Mutating a minibinder against a helix-turn-helix regulator

The surface this binder covers is a mostly helical patch toward the C-terminal end of the target, where greasy side chains mix with polar and charged ones. The target is a helix-turn-helix transcriptional regulator from Clostridiaceae, possibly just one domain of it.

Target sequence: MQTDNKKIIGANIKKARKSKSMTQLEVAEKINISRNYLSDLENGRYAPSSEKLLLLAKCLELDVNKILKQIEM

Starting binder, 91 residues: SKKEIKKKFKKLIKLFDKIEKSKKKLTKKQIKEIIKVFKAAIKSSKSGSKINKSLEKILKKLEKALKFGSLPPDDFGTKIALAIIAVLKNQ

Predicted structure:
């Protein structure tokens, strides 16, 4: 992996969640994952699955174009 | 059509989730299918747009992987998913 894209994606998820004043539990329940797993995603320990990434992008209105620029190949 | 491209992208997301869970590498058949969908998406996107350029970069890597049998990096599925989501949100 040329960059730590997991940390970049996680930081964007966390920032978007906080901007919507949502708790980790609220977001995790909305997309049917554990709060601990969401915490791991936000901390960049795992990359979200493609399906969970789609759900997070819809739930949090993620700026996907910004994230894509940040992880450019 | 845009609706048909959207359906194909949702199928690709499910395919990538299966590949990621299995930790298996993309097969040539899977790479060809992804290339076909990305080419359709590029035709439907505005030429020169940021999304179009991102799709073209991914397409070039897929074609290289098909030609030389090399596998994309571990995070390649994530980049594909982000590009797909960007296209879906812009429709």
């Amino acid at each position: 992996m040329q960059t730590d894209n997991k940390k970049i994606i996680g930081a964007n998820i966390k920032k978007a969640r906080k901007s919507k004043s949502m708790t980790q539990l609220e977001v995790a329940e909305k997309i049917n994952i554990s709060r601990n797993y969401l915490s791991d995603l936000e901390n960049g320990r795992y990359a979200p699955s493609s399906e969970k990434l789609l759900l997070l992008a819809k739930c949090l209105e993620l700026d996907v174009n910004k994230i894509l620029k940040q992880i450019e190949m | 059509s845009k609706k048909e491209i959207k359906k194909k992208f949702k199928k690709l997301i499910k395919l990538f989730d299966k590949i990621e869970k299995s930790k298996k590498k993309l097969t040539k058949k899977q790479i060809k299918e992804i290339i076909k969908v990305f080419k359709a998406a590029i035709k439907s996107s505005k030429s020169g747009s940021k999304i179009n350029k991102s799709l073209e970069k991914i397409l070039k890597k897929l074609e290289k992987a098909l030609k030389f049998g090399s596998l994309p990096p571990d995070d390649f599925g994530t980049k594909i998913a982000l590009a797909i989501i960007a296209v879906l949100k812009n429709q």

Every structure and outcome here is a model's prediction, and none is a lab measurement. Each variant adds one mutation to the incumbent, the best binder so far, and is compared with it.

1. Problem: Suppose I13Q were present in the binder's first helix. Would it become a poorer binder? Solution: No, it is predicted to be about as good as before. The model cannot place the binder confidently with either isoleucine or glutamine, so there are no contacts to compare. The starting design stays the incumbent.

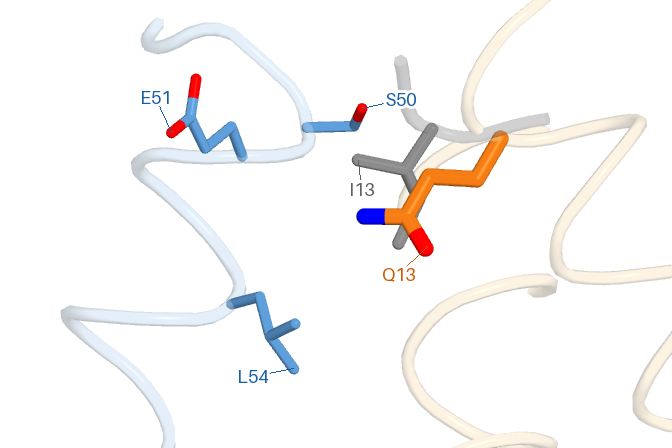
I13Q near target S50, E51 and L54, with the old side chain in gray, the new in orange and target residues in blue. Here and below, any dashes link polar atoms that lie close in one sampled model; the description keeps to bonds found in a majority of the models.

2. Problem: Is S54N, in helix 3, a good or bad idea for binding? Solution: A good idea, as predicted affinity rises. A definite pose emerges, with the asparagine hydrogen-bonding to target N65 and resting against target L68. Its amide reaches farther than serine's hydroxyl, which may help anchor the binder. S54N joins the incumbent.

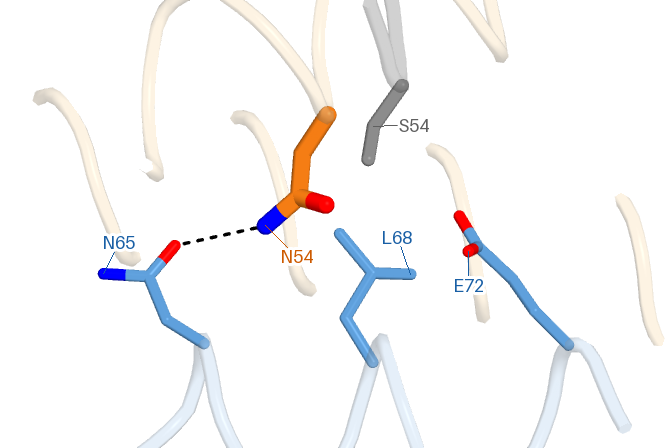
S54N with target N65, L68 and E72.

3. Problem: Does I85H, in helix 4, affect binding? Solution: It seems to: predicted binding weakens. The isoleucine nestles among target L53, L54 and V64, whereas histidine leaves the pose uncertain. A polar ring probably suits this greasy cluster poorly, and I85 stays.

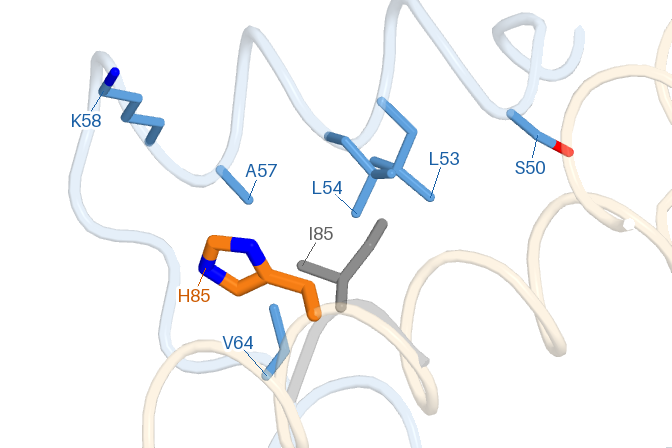
I85H with target residues including L53, L54 and V64.

4. Problem: What does A86L, in helix 4, do to binding? Solution: Decline, the model predicts. Alanine just grazes target V64 and N65, and with leucine the binder has no reliable placement. There may be too little room for the larger side chain, which is dropped.

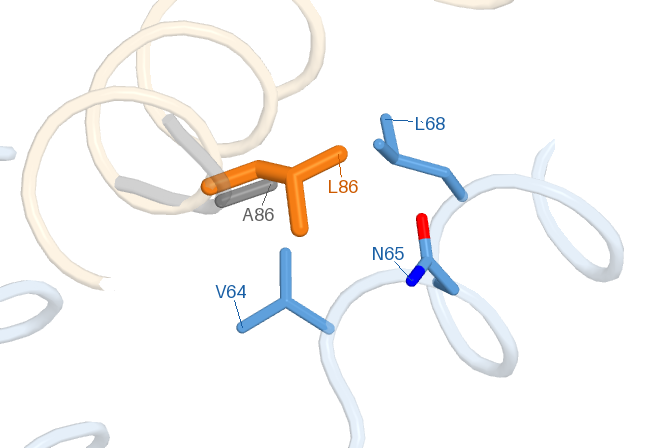
A86L with target V64, N65 and L68.

5. Problem: Suppose helix 4 carried I84T. Would binding suffer? Solution: No, it is expected to stay about level. Neither side chain keeps in touch with the target. Elsewhere, binder E20 loses its hydrogen bonds to target S50 while binder D17 bonds to the backbone of target S50 and E51, possibly an even trade. The incumbent stands.

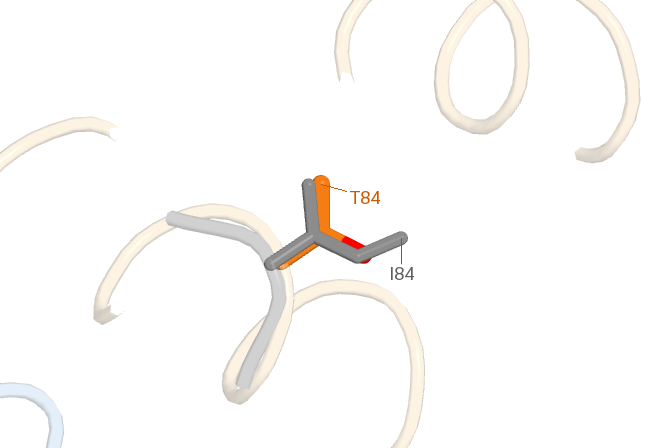
I84T, with no target residue close enough to draw.

6. Problem: How about I13N, good idea or bad? Solution: A bad idea, since predicted binding drops. In the incumbent, I13 leans on target S50, and with asparagine the pose becomes doubtful. Nonpolar contact may matter here. The similarly polar glutamine made no difference, but that was in a binder with no settled pose to lose. I13 stays.

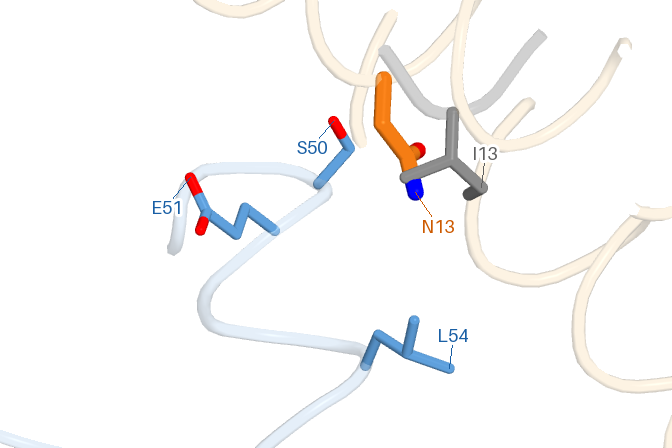
I13N with target S50, E51 and L54.

7. Problem: Does F16W, in helix 1, change how the binder binds? Solution: Apparently so: modelled binding weakens. Phenylalanine only brushes target S50, and tryptophan leaves the model unsure where the binder sits. The larger ring may crowd the edge of the interface, and it is not kept.

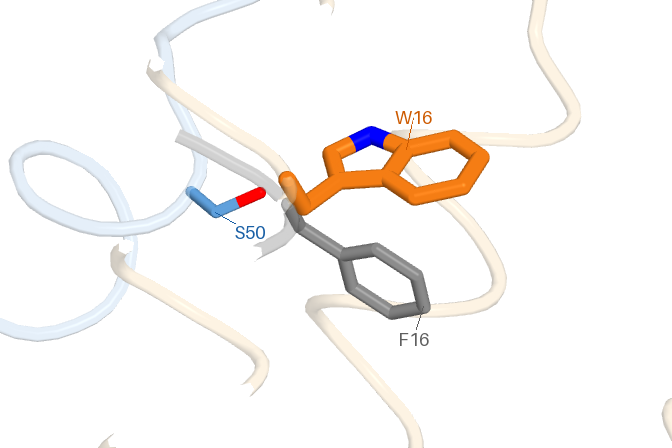
F16W with target S50.

8. Problem: What verdict describes the binding consequence of K57E, in helix 3? Solution: None, by prediction. The lysine's salt bridge to target E72 disappears and glutamate finds no lasting partner, while binder K61 and F76 pick up contact with target M73. Either the bridge is worth little or those contacts offset it. The incumbent is unchanged.

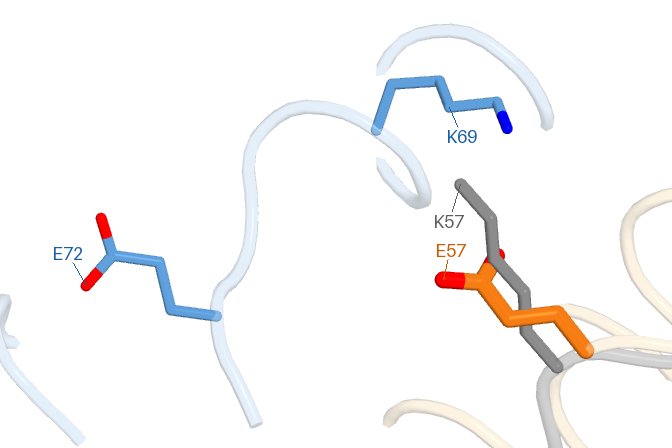
K57E with target K69 and E72.

9. Problem: Suppose A81S were present in helix 4. Would this be a poorer binder? Solution: No, it is computed to be about equal. Alanine skims target S50, while serine presses against it and adds a hydrogen bond. Binder D17 also engages target S50 and E51, but binder K57 loses its bridge to target E72 and binder K79 leaves target L68. Gains and losses may cancel, and A81 stays.

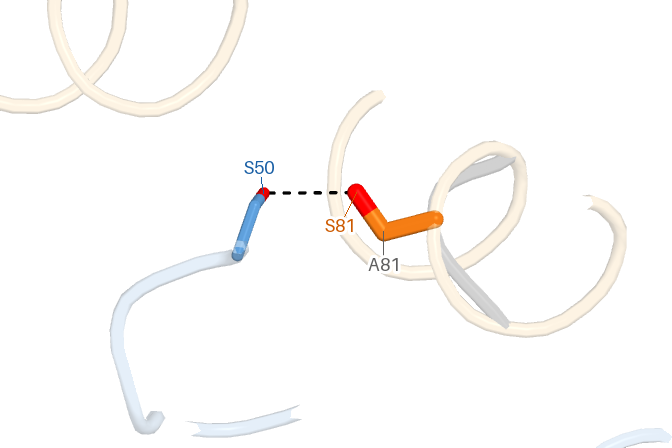
A81S with target S50.

10. Problem: Is I13Y a good or bad idea? Solution: A bad one, with lower predicted affinity. Isoleucine's contact with target S50 gives way to an unresolved pose. Since both small asparagine and bulky tyrosine unsettle the docked binder, the position seems to suit a medium-sized aliphatic residue. I13 is retained.

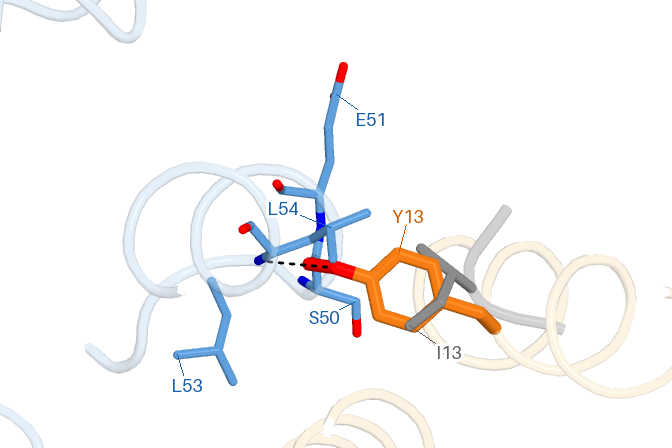
I13Y with target S50, E51, L53 and L54.

11. Problem: Does F16I affect binding? Solution: It seems to: predicted binding improves. Isoleucine touches target S50 as lightly as phenylalanine does. Next door, though, binder D17 settles against target S49 and takes over from binder E20 in hydrogen-bonding to the backbone and side chain of target S50. Given the tryptophan result, less bulk may let helix 1 seat better. F16I is carried forward.

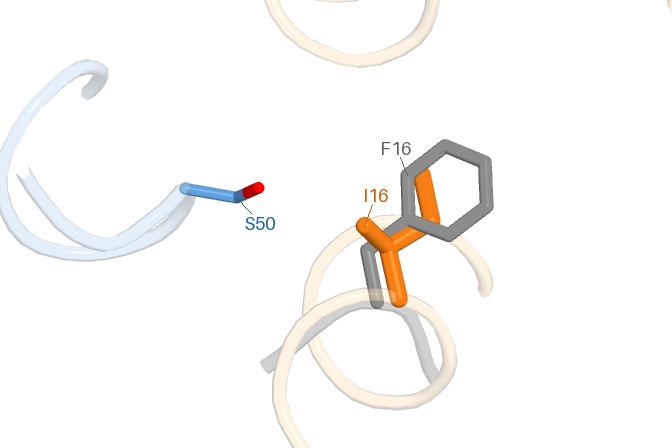
F16I with target S50.

12. Problem: What does G77N, in helix 4, do to binding? Solution: Improvement, and the predicted gain is large. Glycine is in faint contact with target S50, and asparagine has no consistent target partner. Farther along, binder A86 closes on target V64, and binder K89 gains contact with target E61 while losing a hydrogen bond to the backbone of target A57. Binder I58 and A81 ease away from target M73 and S50, respectively. These shifts do not clearly explain the gain, though replacing flexible glycine may steady the helix. G77N enters the incumbent.

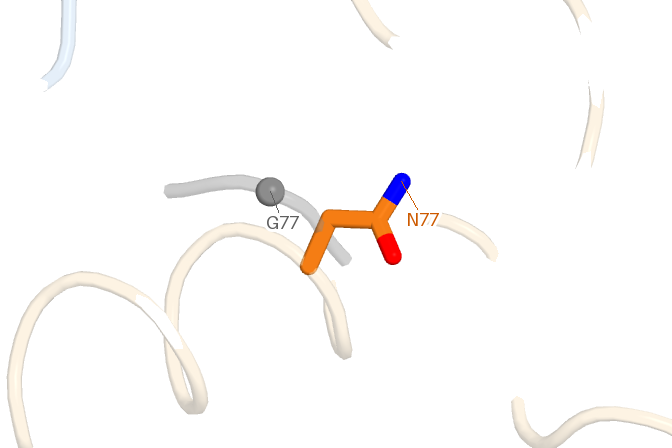
G77N, with no target residue near enough to show.

13. Problem: Suppose the binder had K50E in helix 3. Would it bind more poorly? Solution: No, the prediction is about the same. Both side chains lie against target N65, and glutamate turns a like-charge encounter with target K69 into a salt bridge. Water may screen these charges enough that the pairing matters little. The binder keeps K50.

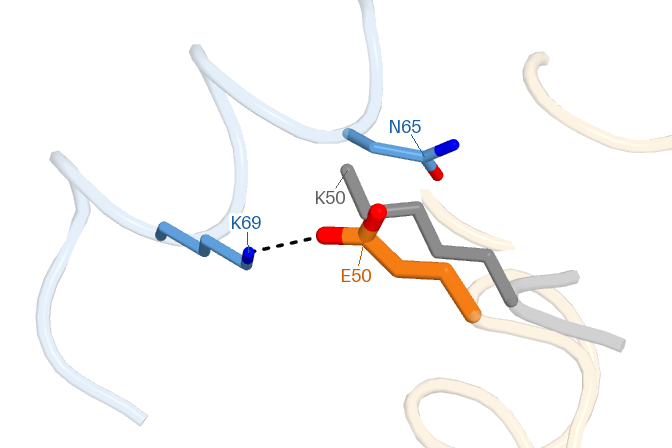
K50E with target N65 and K69.

14. Problem: Good idea or bad for I58M, in helix 3? Solution: Bad, as computed binding falls. Neither residue holds a contact with the target in this pose, so the contacts offer no explanation. Isoleucine may better support the binder's own fold, and it stays.

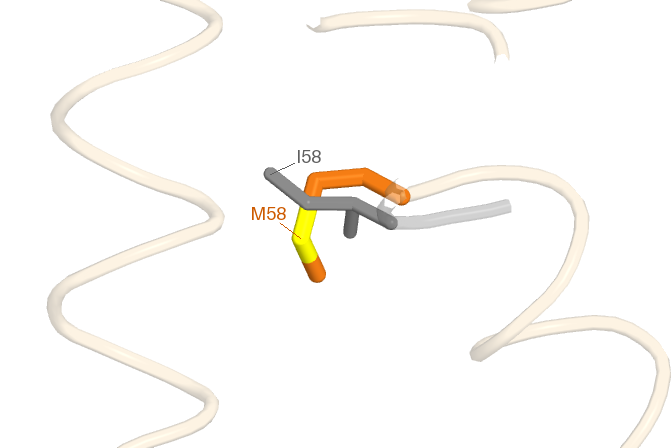
I58M, with no target residue within drawing range.

15. Problem: Does K61R, in helix 3, affect binding? Solution: It doesn't appear to in the model. The positive charge is preserved, and neither side chain engages the target persistently. The incumbent holds.

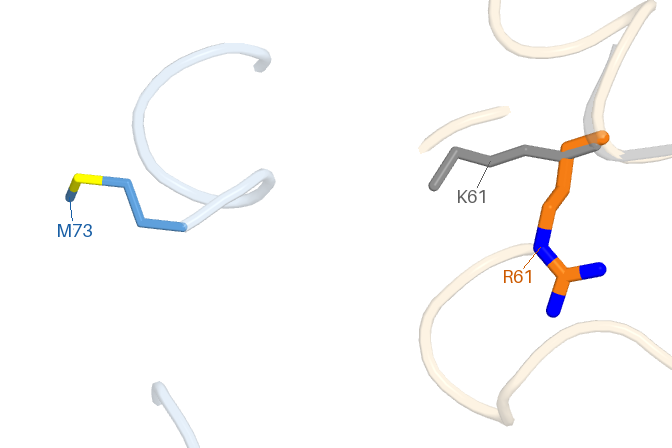
K61R with target M73.

16. Problem: What verdict sums up D17R, in helix 1? Solution: Decline, and a steep one in the prediction. Aspartate sits against target S49 and S50, hydrogen-bonding to the S50 side chain and the backbone of S50 and E51. Arginine merely rests on target E51. Binder E20 steps in at target S50, but binder I13, K79 and L88 lose contact with target E51, L68 and L54, respectively. Target S50 and E51 begin a helix, where exposed backbone NH groups welcome a carboxylate. That capping probably outweighs aspartate's repulsion from target E51, and D17 stays.

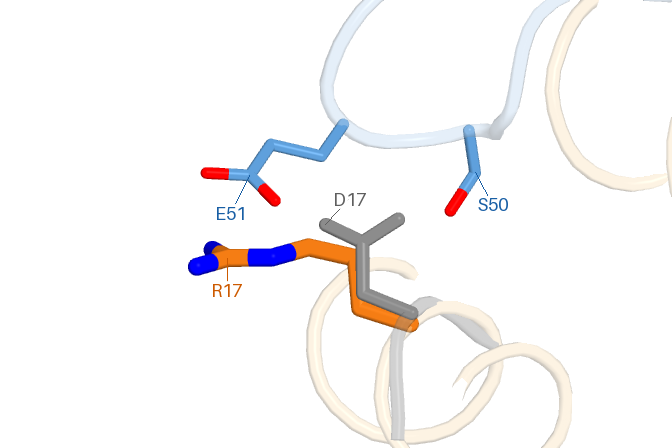
D17R with target S50 and E51, the old binder laid onto the new pose.

17. Problem: Suppose A86L were present in the current incumbent. Would it be a poorer binder? Solution: Yes, a poorer one is predicted. Alanine now fits against target V64, and leucine touches both V64 and N65. Binder I13 gains target L54, but binder K79 loses target L68. As before, extra bulk may disturb how helix 4 lies, despite the added contact. A86 remains.

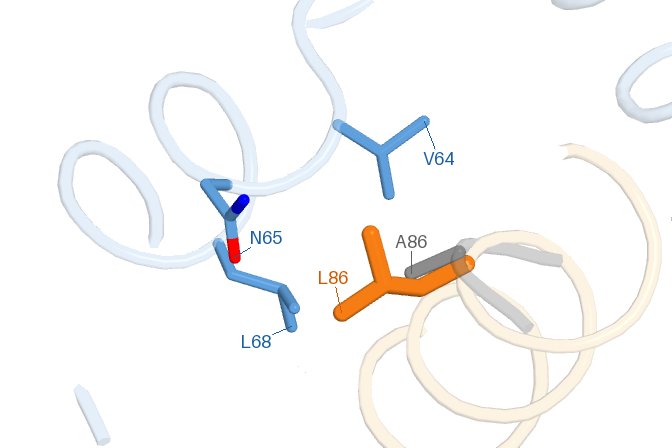
A86L with target V64, N65 and L68.

18. Problem: Is A81Y a good or bad idea for binding? Solution: A bad idea, with a large predicted drop. Alanine sits just within reach of target S50, and tyrosine leaves no trustworthy pose. Since serine is tolerated, the likely trouble is a ring too big for the gap. A81 is kept.

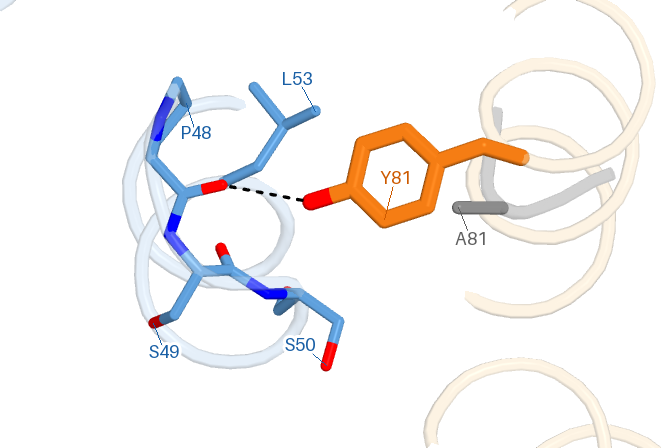
A81Y with target P48, S49, S50 and L53.

The best design overall carries F16I, S54N and G77N. It has a confidently modelled interface and is predicted to bind far better than the starting design.

Final binder: SKKEIKKKFKKLIKLIDKIEKSKKKLTKKQIKEIIKVFKAAIKSSKSGSKINKNLEKILKKLEKALKFGSLPPDDFNTKIALAIIAVLKNQ

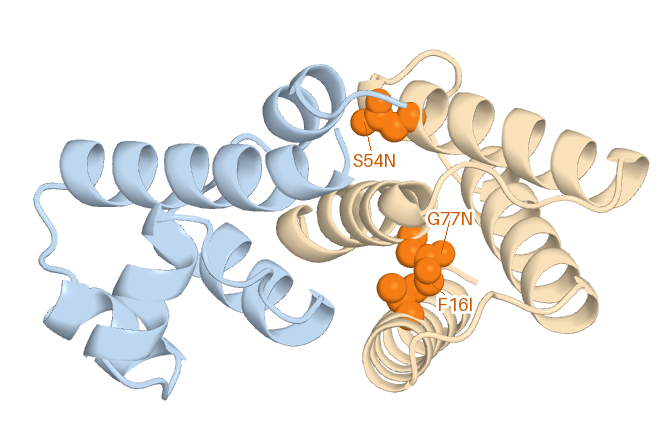
The final complex, with the target in pale blue, the binder in pale orange and side chains that differ from the start as orange spheres.

So what does this target want? The predictions favor aliphatic side chains from helix 4 on its greasy patch. Binder I85 meets target L53, L54 and V64. Binder L82 covers target L53, V64, I67 and L68, and binder L88 touches target L54, though neither leucine was mutated. Also untested are binder K79, lying along target L68, I71 and E72, and binder K89, which bonds to the backbone of target L62.

Around that core, the predictions favor aspartate at binder position 17 to cap the target helix at S50 and E51, and asparagine at 54 to pair with target N65. They also favor isoleucine at binder positions 13, 16 and 58, asparagine over glycine at 77, and small residues at 81 and 86.

They discourage histidine at binder position 85, arginine at 17, asparagine at 13, and added bulk at 13, 16, 81 or 86. Making or breaking the salt bridges to target K69 and E72 barely moves predicted binding, so close fit and well-placed hydrogen bonds look like the better investment.